User: Which surface of the target does this nanobody cover? The target is the tRNA threonylcarbamoyladenosine biosynthesis protein TsaE from Bacteroidia.

Target: MGDGTVFALYGDMGVGKTTLIKAICKELGVEETVTSPTFAIVNEYSLPDGAPVYHFDCYRVEKLEELVDLGFEEYVYSDALCFIEWPELVEPLLPEGTVKVTIRGRDNGSRVVDINR

Starting nanobody: QVQLVESGGRLVQTGGSLRLSCAASGDTFGLLFMGWFRQAPGKEREFVAAINWFNGRTYYADSVAGRFTISRDNAKNTVALQMNSLKPEDTAIYYCAASAITSEASVTRYWGQGTQVTVSS

In silico complex, binder last:
């Protein structure tokens, strides 16, 4: 039972992290197109009541200072729903209660998801 | 897999109150929403109320707003629907529903078996 609003998604390129974020956002009523934020590091979407959803892609981030300068902590402590792809570098900044979602591919093409808090 | 078990449906008179409960079990770590739908005879299943599992926000169909309240038990994966000022048109089978992230990295809805609410004139 999770009161956390921050999701850190782990897994190899192409394993389905962005696809899962899309499915979650669709189920929650987000109408914007959900794509990985390749250039801006963060995209913002809206829930039906106007509450923000933040979607980070940290794949291209080389130094933690880039995220600090972006104000990453303001996002993850804002009570907004946050999805973070490639969270390894940013782990020191993650709040307690961050939901860790690991997606692994299997030999038969299926996927396994582990969800930890 | 998430399993949902509803309880509390019964016969009540117009103007009365009733509380439904739903308990979720199984792989509940990935819950996104829990809520209620209902289906009257000869009609399609319709949304009643839901709660966002992450931030606790609640949502209601216009037909029940102000009369029904959905709530969450923080210690358990349980939601309740408090139904006040009941009307004959609230007569239906009430289904608990949950949306969840699956072990195969997708999102699926799960349904309970339903509990009958009958509101008599």
């Amino acid at each position: 039972m999770g009161d956390g609003t921050v999701f850190a998604l782990y897994g190899d390129m192409g394993v389905g992290k962005t696809t899962l974020i899309k499915a979650i956002c669709k189920e929650l009523g987000v109408e914007e197109t959900v794509t990985s934020p390749t250039f801006a590091i963060v995209n913002e979407y809206s829930l039906p009541d106007g509450a923000p959803v933040y979607h980070f892609d940290c794949y291209r981030v080389e130094k933690l200072e880039e995220l600090v300068d972006l104000g990453f902590e303001e996002y993850v402590y804002s009570d907004a729903l946050c999805f973070i792809e490639w969270p390894e570098l940013v782990e020191p900044l993650l709040p307690e209660g961050t939901v860790k979602v690991t997606i692994r591919g299997r030999d038969n093409g299926s996927r396994v998801v582990d969800i930890n808090r | 897999q998430v399993q949902l078990v509803e309880s509390g449906g019964r016969l009540v008179q117009t103007g009365g109150s009733l509380r439904l409960s739903c308990a979720a079990s199984g792989d509940t770590f990935g819950l996104l929403f829990m809520g209620w739908f209902r289906q009257a005879p000869g009609k399609e299943r319709e949304f009643v109320a839901a709660i966002n599992w992450f931030n606790g926000r609640t949502y209601y169909a216009d037909s029940v707003a102000g009369r029904f309240t959905i709530s969450r038990d923080n210690a358990k994966n349980t939601v309740a629907l408090q139904m006040n000022s009941l009307k004959p048109e609230d007569t239906a089978i009430y289904y608990c529903a949950a949306s969840a992230i699956t072990s195969e990295a997708s999102v699926t809805r799960y349904w309970g078996q339903g509990t009958q609410v009958t509101v008599s004139s």

Model: It covers a largely hydrophobic patch comprising a helix face from Leu20 to Leu28, neighboring strands and the loop around Asp49. Numbering is sequential along each chain, without an antibody scheme. All structures and binding changes here are computed predictions, not observations.

User: The first mutant combines Tyr59Phe in CDR2 with Ser99Leu and Ile101Arg in CDR3. Originally, Tyr59 grazes target Asp49, Ser99 hydrogen-bonds to target Glu27, and Ile101 rests against target Leu20, Ile24 and Ile115. What happens?

Model: Predicted affinity is far lower, so the starting nanobody remains the baseline. No reliable pose emerges. Burying a charge and removing a hydrogen bond could both hurt, but their effects cannot be separated.

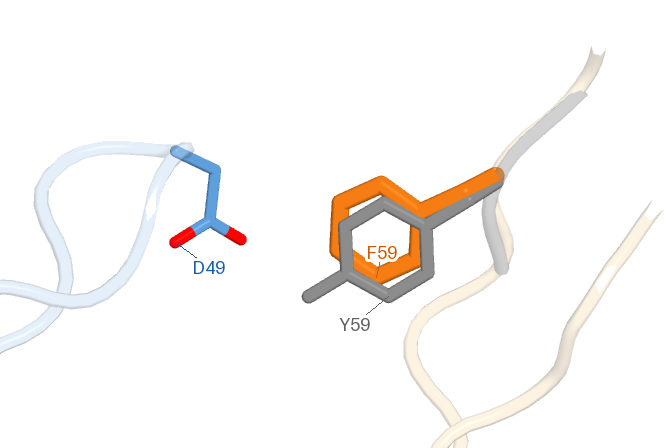
Tyr59Phe is overlaid on the earlier pose near target Asp49, with the old side chain gray, the new one orange and target residues blue. These views use one predicted model apiece and draw its polar contacts as dashes; the text goes by what most predictions agree on, which may be fewer bonds.

User: What about Phe33Gln in CDR1 with Asn52Leu and Asn55Ala in CDR2? Phe33 contacts target Leu28, Asn52 brushes target Leu28 and Leu47, and Asn55 skims that same Leu47.

Model: This mutant scores far above the baseline and takes its place. Gln33 keeps the contact with target Leu28 and hydrogen-bonds to the backbone of target Glu27. Leu52 settles against target Leu28, while Ala55 grazes target Thr5. Elsewhere, binder Arg57 shifts its packing from target Asp49 to Ala51, binder Tyr59 meets target Pro48, and binder Leu32 leaves target Glu27. The added hydrogen bond and nonpolar contact may help, though no single replacement can take the credit.

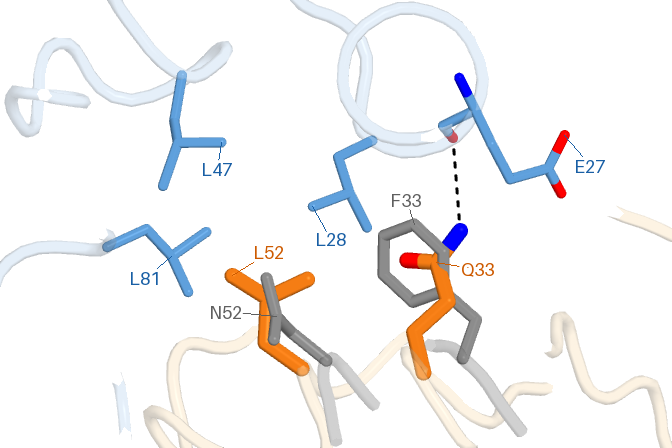
Phe33Gln and Asn52Leu are shown with target Glu27, Leu28, Leu47 and Leu81.

User: In this baseline, CDR2's Phe54 lies against target Gly4, Phe7, Val99 and Arg117. How does Phe54Tyr fare?

Model: Predicted affinity is about the same, and phenylalanine stays. Tyrosine touches the same residues, so its hydroxyl apparently adds little.

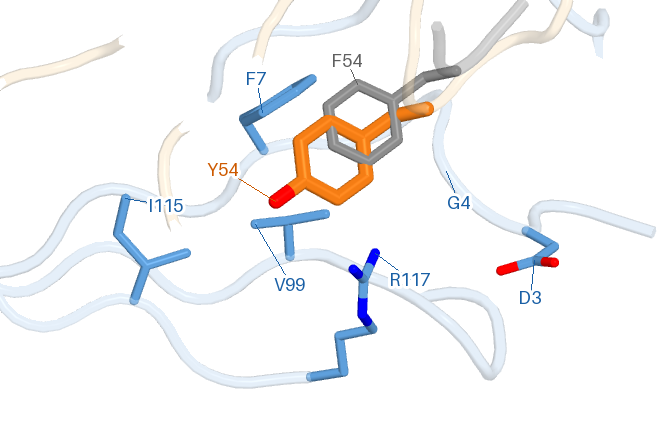
Phe54Tyr is shown with target Asp3, Gly4, Phe7, Val99, Ile115 and Arg117.

User: And Ser106Leu in CDR3, where serine only brushes target Leu20?

Model: It scores about level with the baseline and is not kept. Leucine merely grazes target Arg111, probably burying too little surface to matter.

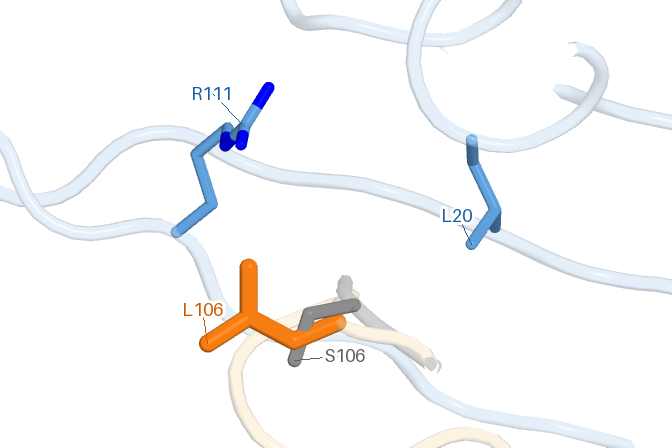
Ser106Leu is shown with target Leu20 and Arg111.

User: What if that serine near target Leu20 takes a charge, as in Ser106Lys?

Model: Predicted affinity hardly moves, so serine remains. Lysine also just skims target Leu20, suggesting a tolerant position at the edge of the interface.

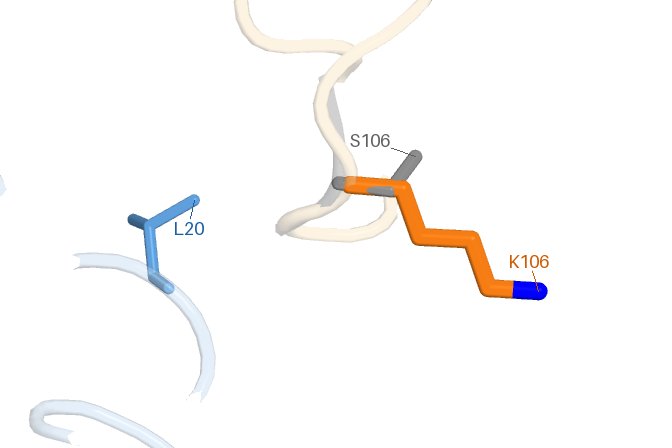
Ser106Lys is shown beside target Leu20.

User: CDR1's Phe29 now makes only glancing contact with target Ile115. What does Phe29Leu do?

Model: Predicted affinity is higher, making this mutant the baseline. Leu29 nestles against target Ile115, and its backbone hydrogen-bonds to target Arg117, recovering a bond present in the starting design. The smaller, branched side chain probably fits better here.

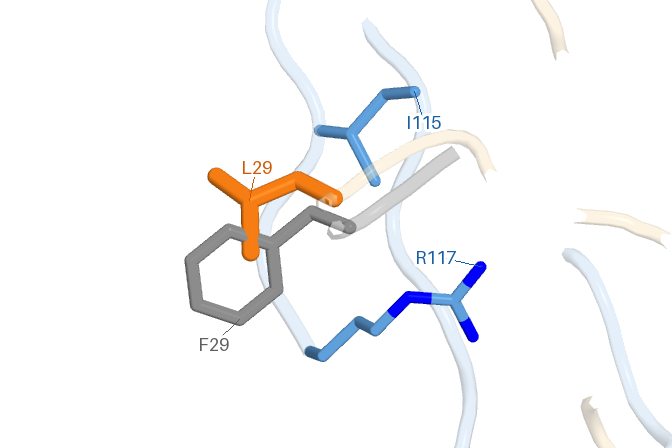
Phe29Leu is shown with target Ile115 and Arg117.

User: How about Ile101Leu? The binder's isoleucine sits against target Leu20, Ile24 and Ile115.

Model: The mutant scores below the baseline and is dropped. Leucine keeps target Leu20 and Ile115 but trades Ile24 for the target's Val101. Since the two side chains are equal in size, the position of the branch seems to matter.

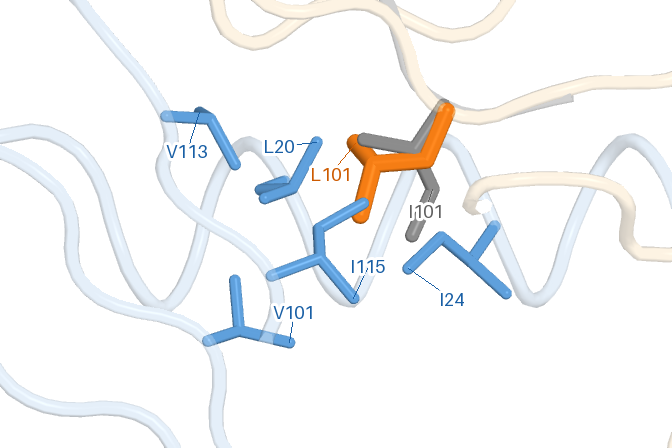
Ile101Leu is shown with target Leu20, Ile24, Val101, Val113 and Ile115.

User: And Ile101Trp, starting from those same contacts?

Model: Predicted affinity is far lower, so isoleucine stays. Tryptophan retains the original partners and adds target Phe7 and Val101. The contacts alone do not explain the loss, though the bulky ring may crowd the site.

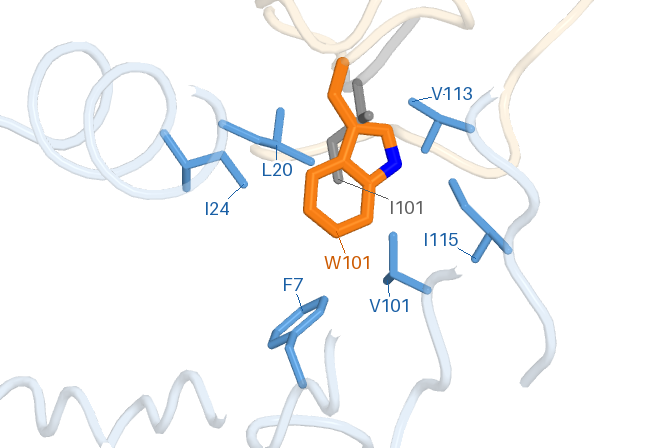
Ile101Trp is shown with target Phe7, Leu20, Ile24, Val101, Val113 and Ile115.

User: What comes of combining Leu52Phe, Tyr59Met and Ser99Asp? In the current baseline, Leu52 lightly touches target Leu28 and Leu47, Tyr59 leans on target Asp49, and Ser99 hydrogen-bonds to target Glu27.

Model: The combination scores far below the baseline, which stands. The mutant cannot be placed with confidence. Repulsion between Asp99 and target Glu27 is plausible, but the other replacements may contribute.

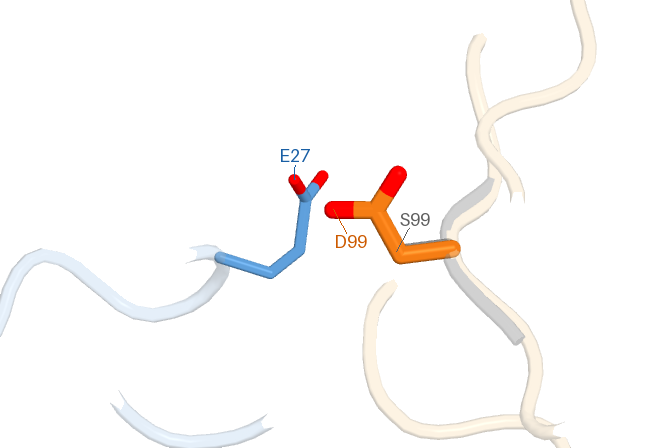
Ser99Asp is overlaid on the earlier pose beside target Glu27.

User: CDR2's Arg57 forms a salt bridge with target Asp49 and contacts target Ala51. What happens with Arg57Thr?

Model: Predicted affinity is lower, and arginine is retained. Threonine scarcely reaches target Asp49, and is probably too short to replace the salt bridge with a hydrogen bond.

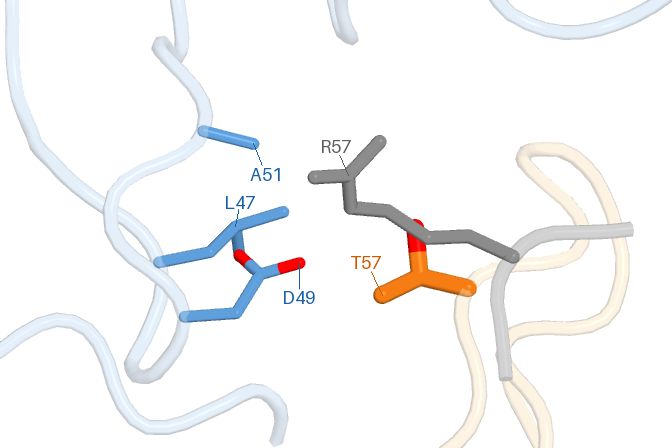
Arg57Thr is shown with target Leu47, Asp49 and Ala51.

User: CDR3's Arg109 makes a salt bridge with target Glu27. How does Arg109Pro do?

Model: It scores far below the baseline and is discarded. There is no dependable pose to inspect, but proline removes the positive charge and constrains the backbone, either of which could be costly.

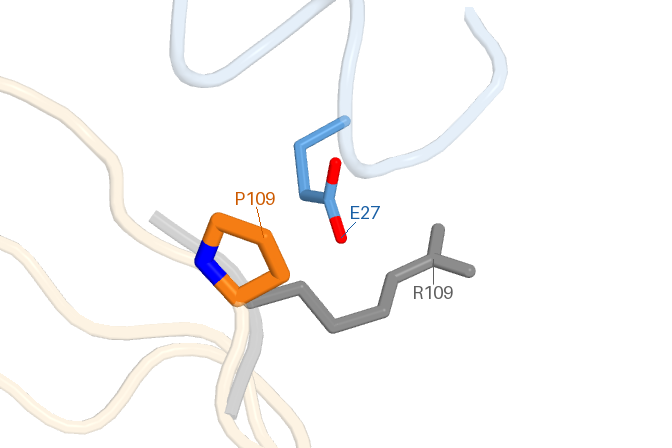
Arg109Pro is overlaid on the earlier pose beside target Glu27.

User: Suppose Arg57Asn, Glu104Gln and Arg109His come together. The arginines pair with target Asp49 and Glu27 respectively, while CDR3's Glu104 brushes target Arg111 and Val113.

Model: Predicted affinity is much lower, leaving the baseline in place. The pose is uncertain. Giving up both salt bridges is a likely cause, although this mutant isolates neither.

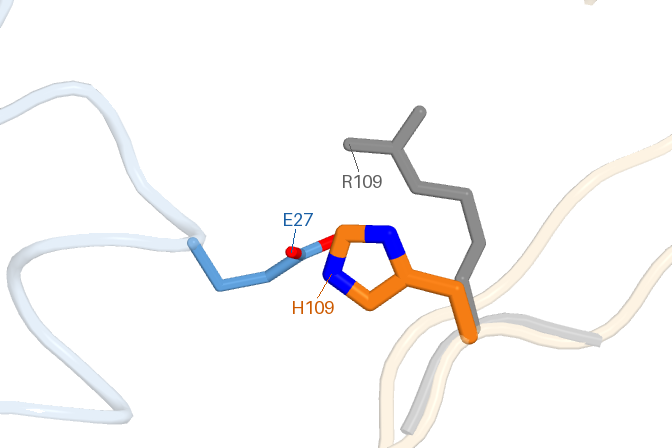
Arg109His is overlaid on the earlier pose beside target Glu27.

User: What about Arg57Gly, Ser103Glu and Glu104Asp? Arg57 and Glu104 start with the contacts already described, and CDR3's Ser103 hydrogen-bonds to target Val113, backbone to backbone.

Model: This one scores below the baseline and is not carried forward. Gly57 has no stable target contact, Glu103 preserves the backbone bond, and Asp104 grazes target Arg111. Binder Phe54 also trades target Leu81 for Arg117. The missing salt bridge could explain the decline, as with threonine, but the other replacements are not ruled out.

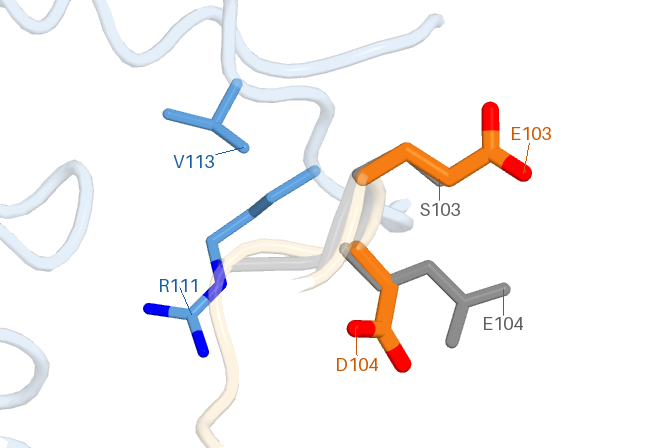
Ser103Glu and Glu104Asp are shown with target Arg111 and Val113.

User: And Arg57His, again replacing the arginine that meets target Asp49 and Ala51?

Model: Predicted affinity is essentially unchanged, and the baseline keeps arginine. Histidine hydrogen-bonds to target Asp49. Set beside threonine and glycine, this suggests that a polar bond to the aspartate is enough, even without a salt bridge.

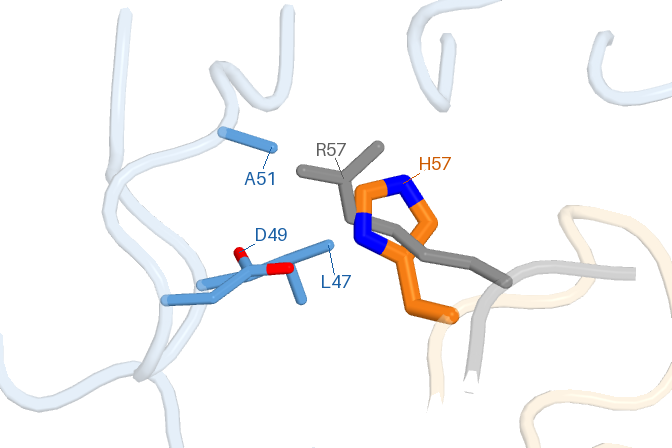
Arg57His is shown with target Leu47, Asp49 and Ala51.

User: What does Arg109His do alone, at the salt bridge to target Glu27?

Model: It scores far below the baseline, so arginine stays. Histidine touches and hydrogen-bonds to target Glu27, but the pose shifts and binder Gln33 loses its packing against target Leu28. Here a hydrogen bond seems a poor substitute for arginine's charge and reach.

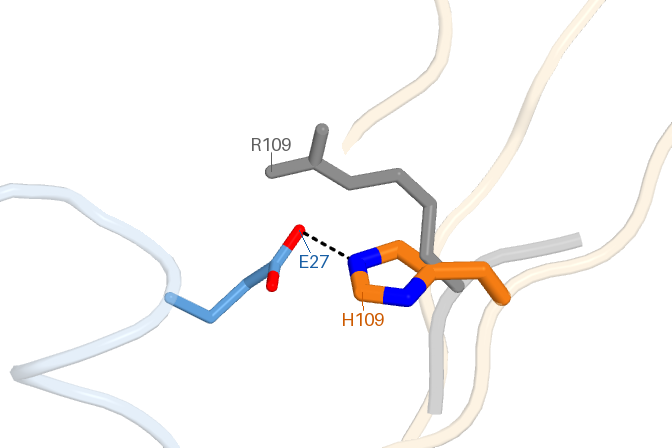
Arg109His is shown with target Glu27.

User: Binder Phe54 now rests against target Gly4, Thr5, Phe7, Leu28 and Leu81. How does Phe54Gln compare?

Model: It scores roughly even with the baseline and is not adopted. Glutamine keeps only target Gly4 and Phe7, and binder Leu29 loses its backbone bond to target Arg117. Binder Leu52, however, gains packing against target Leu28 and Leu47, which may compensate.

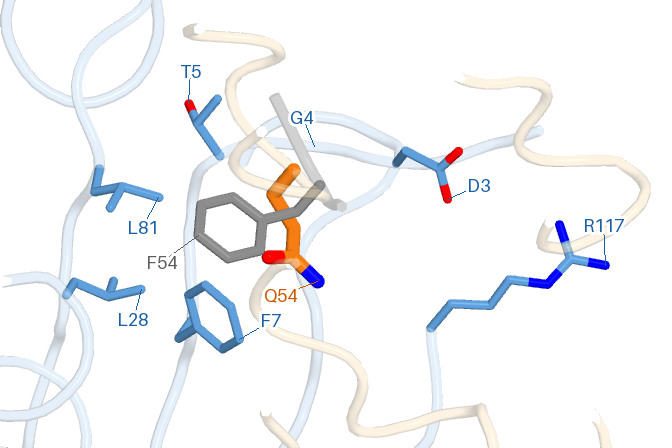
Phe54Gln is shown with target Asp3, Gly4, Thr5, Phe7, Leu28, Leu81 and Arg117.

User: Which design is best overall?

Model: The one carrying Phe29Leu, Phe33Gln, Asn52Leu and Asn55Ala. Its predicted affinity is far higher than the starting nanobody's, and its interface is modelled with confidence.

Final nanobody: QVQLVESGGRLVQTGGSLRLSCAASGDTLGLLQMGWFRQAPGKEREFVAAILWFAGRTYYADSVAGRFTISRDNAKNTVALQMNSLKPEDTAIYYCAASAITSEASVTRYWGQGTQVTVSS

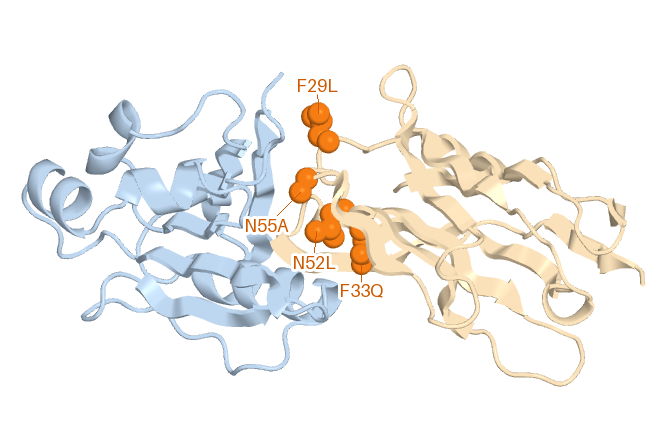
The final complex shows the target in pale blue and the binder in pale orange, with side chains that differ from the start as orange spheres.

User: So what does this target want from a binder?

Model: The predictions favor well-fitted hydrophobic side chains flanked by polar bonds. On the binder, that means isoleucine at 101 against target Leu20, Ile24 and Ile115, and leucine at 29 against target Ile115. They also favor arginine at 109 for target Glu27, and a side chain at 57 that can bond to target Asp49, such as arginine or histidine.

Binder Gln33, Leu52 and Ala55 are favored as a group. The best design also keeps Ser99 bonded to target Glu27 and the Ser103 backbone paired with target Val113, though neither is tested alone. Binder positions 54 and 106 tolerate the replacements tried.

The predictions argue against rebranching or enlarging binder Ile101, leaving target Asp49 without a bonding partner, or giving up the salt bridge to target Glu27. Less certainly, they disfavor a charge at binder position 101 or an acid at 99.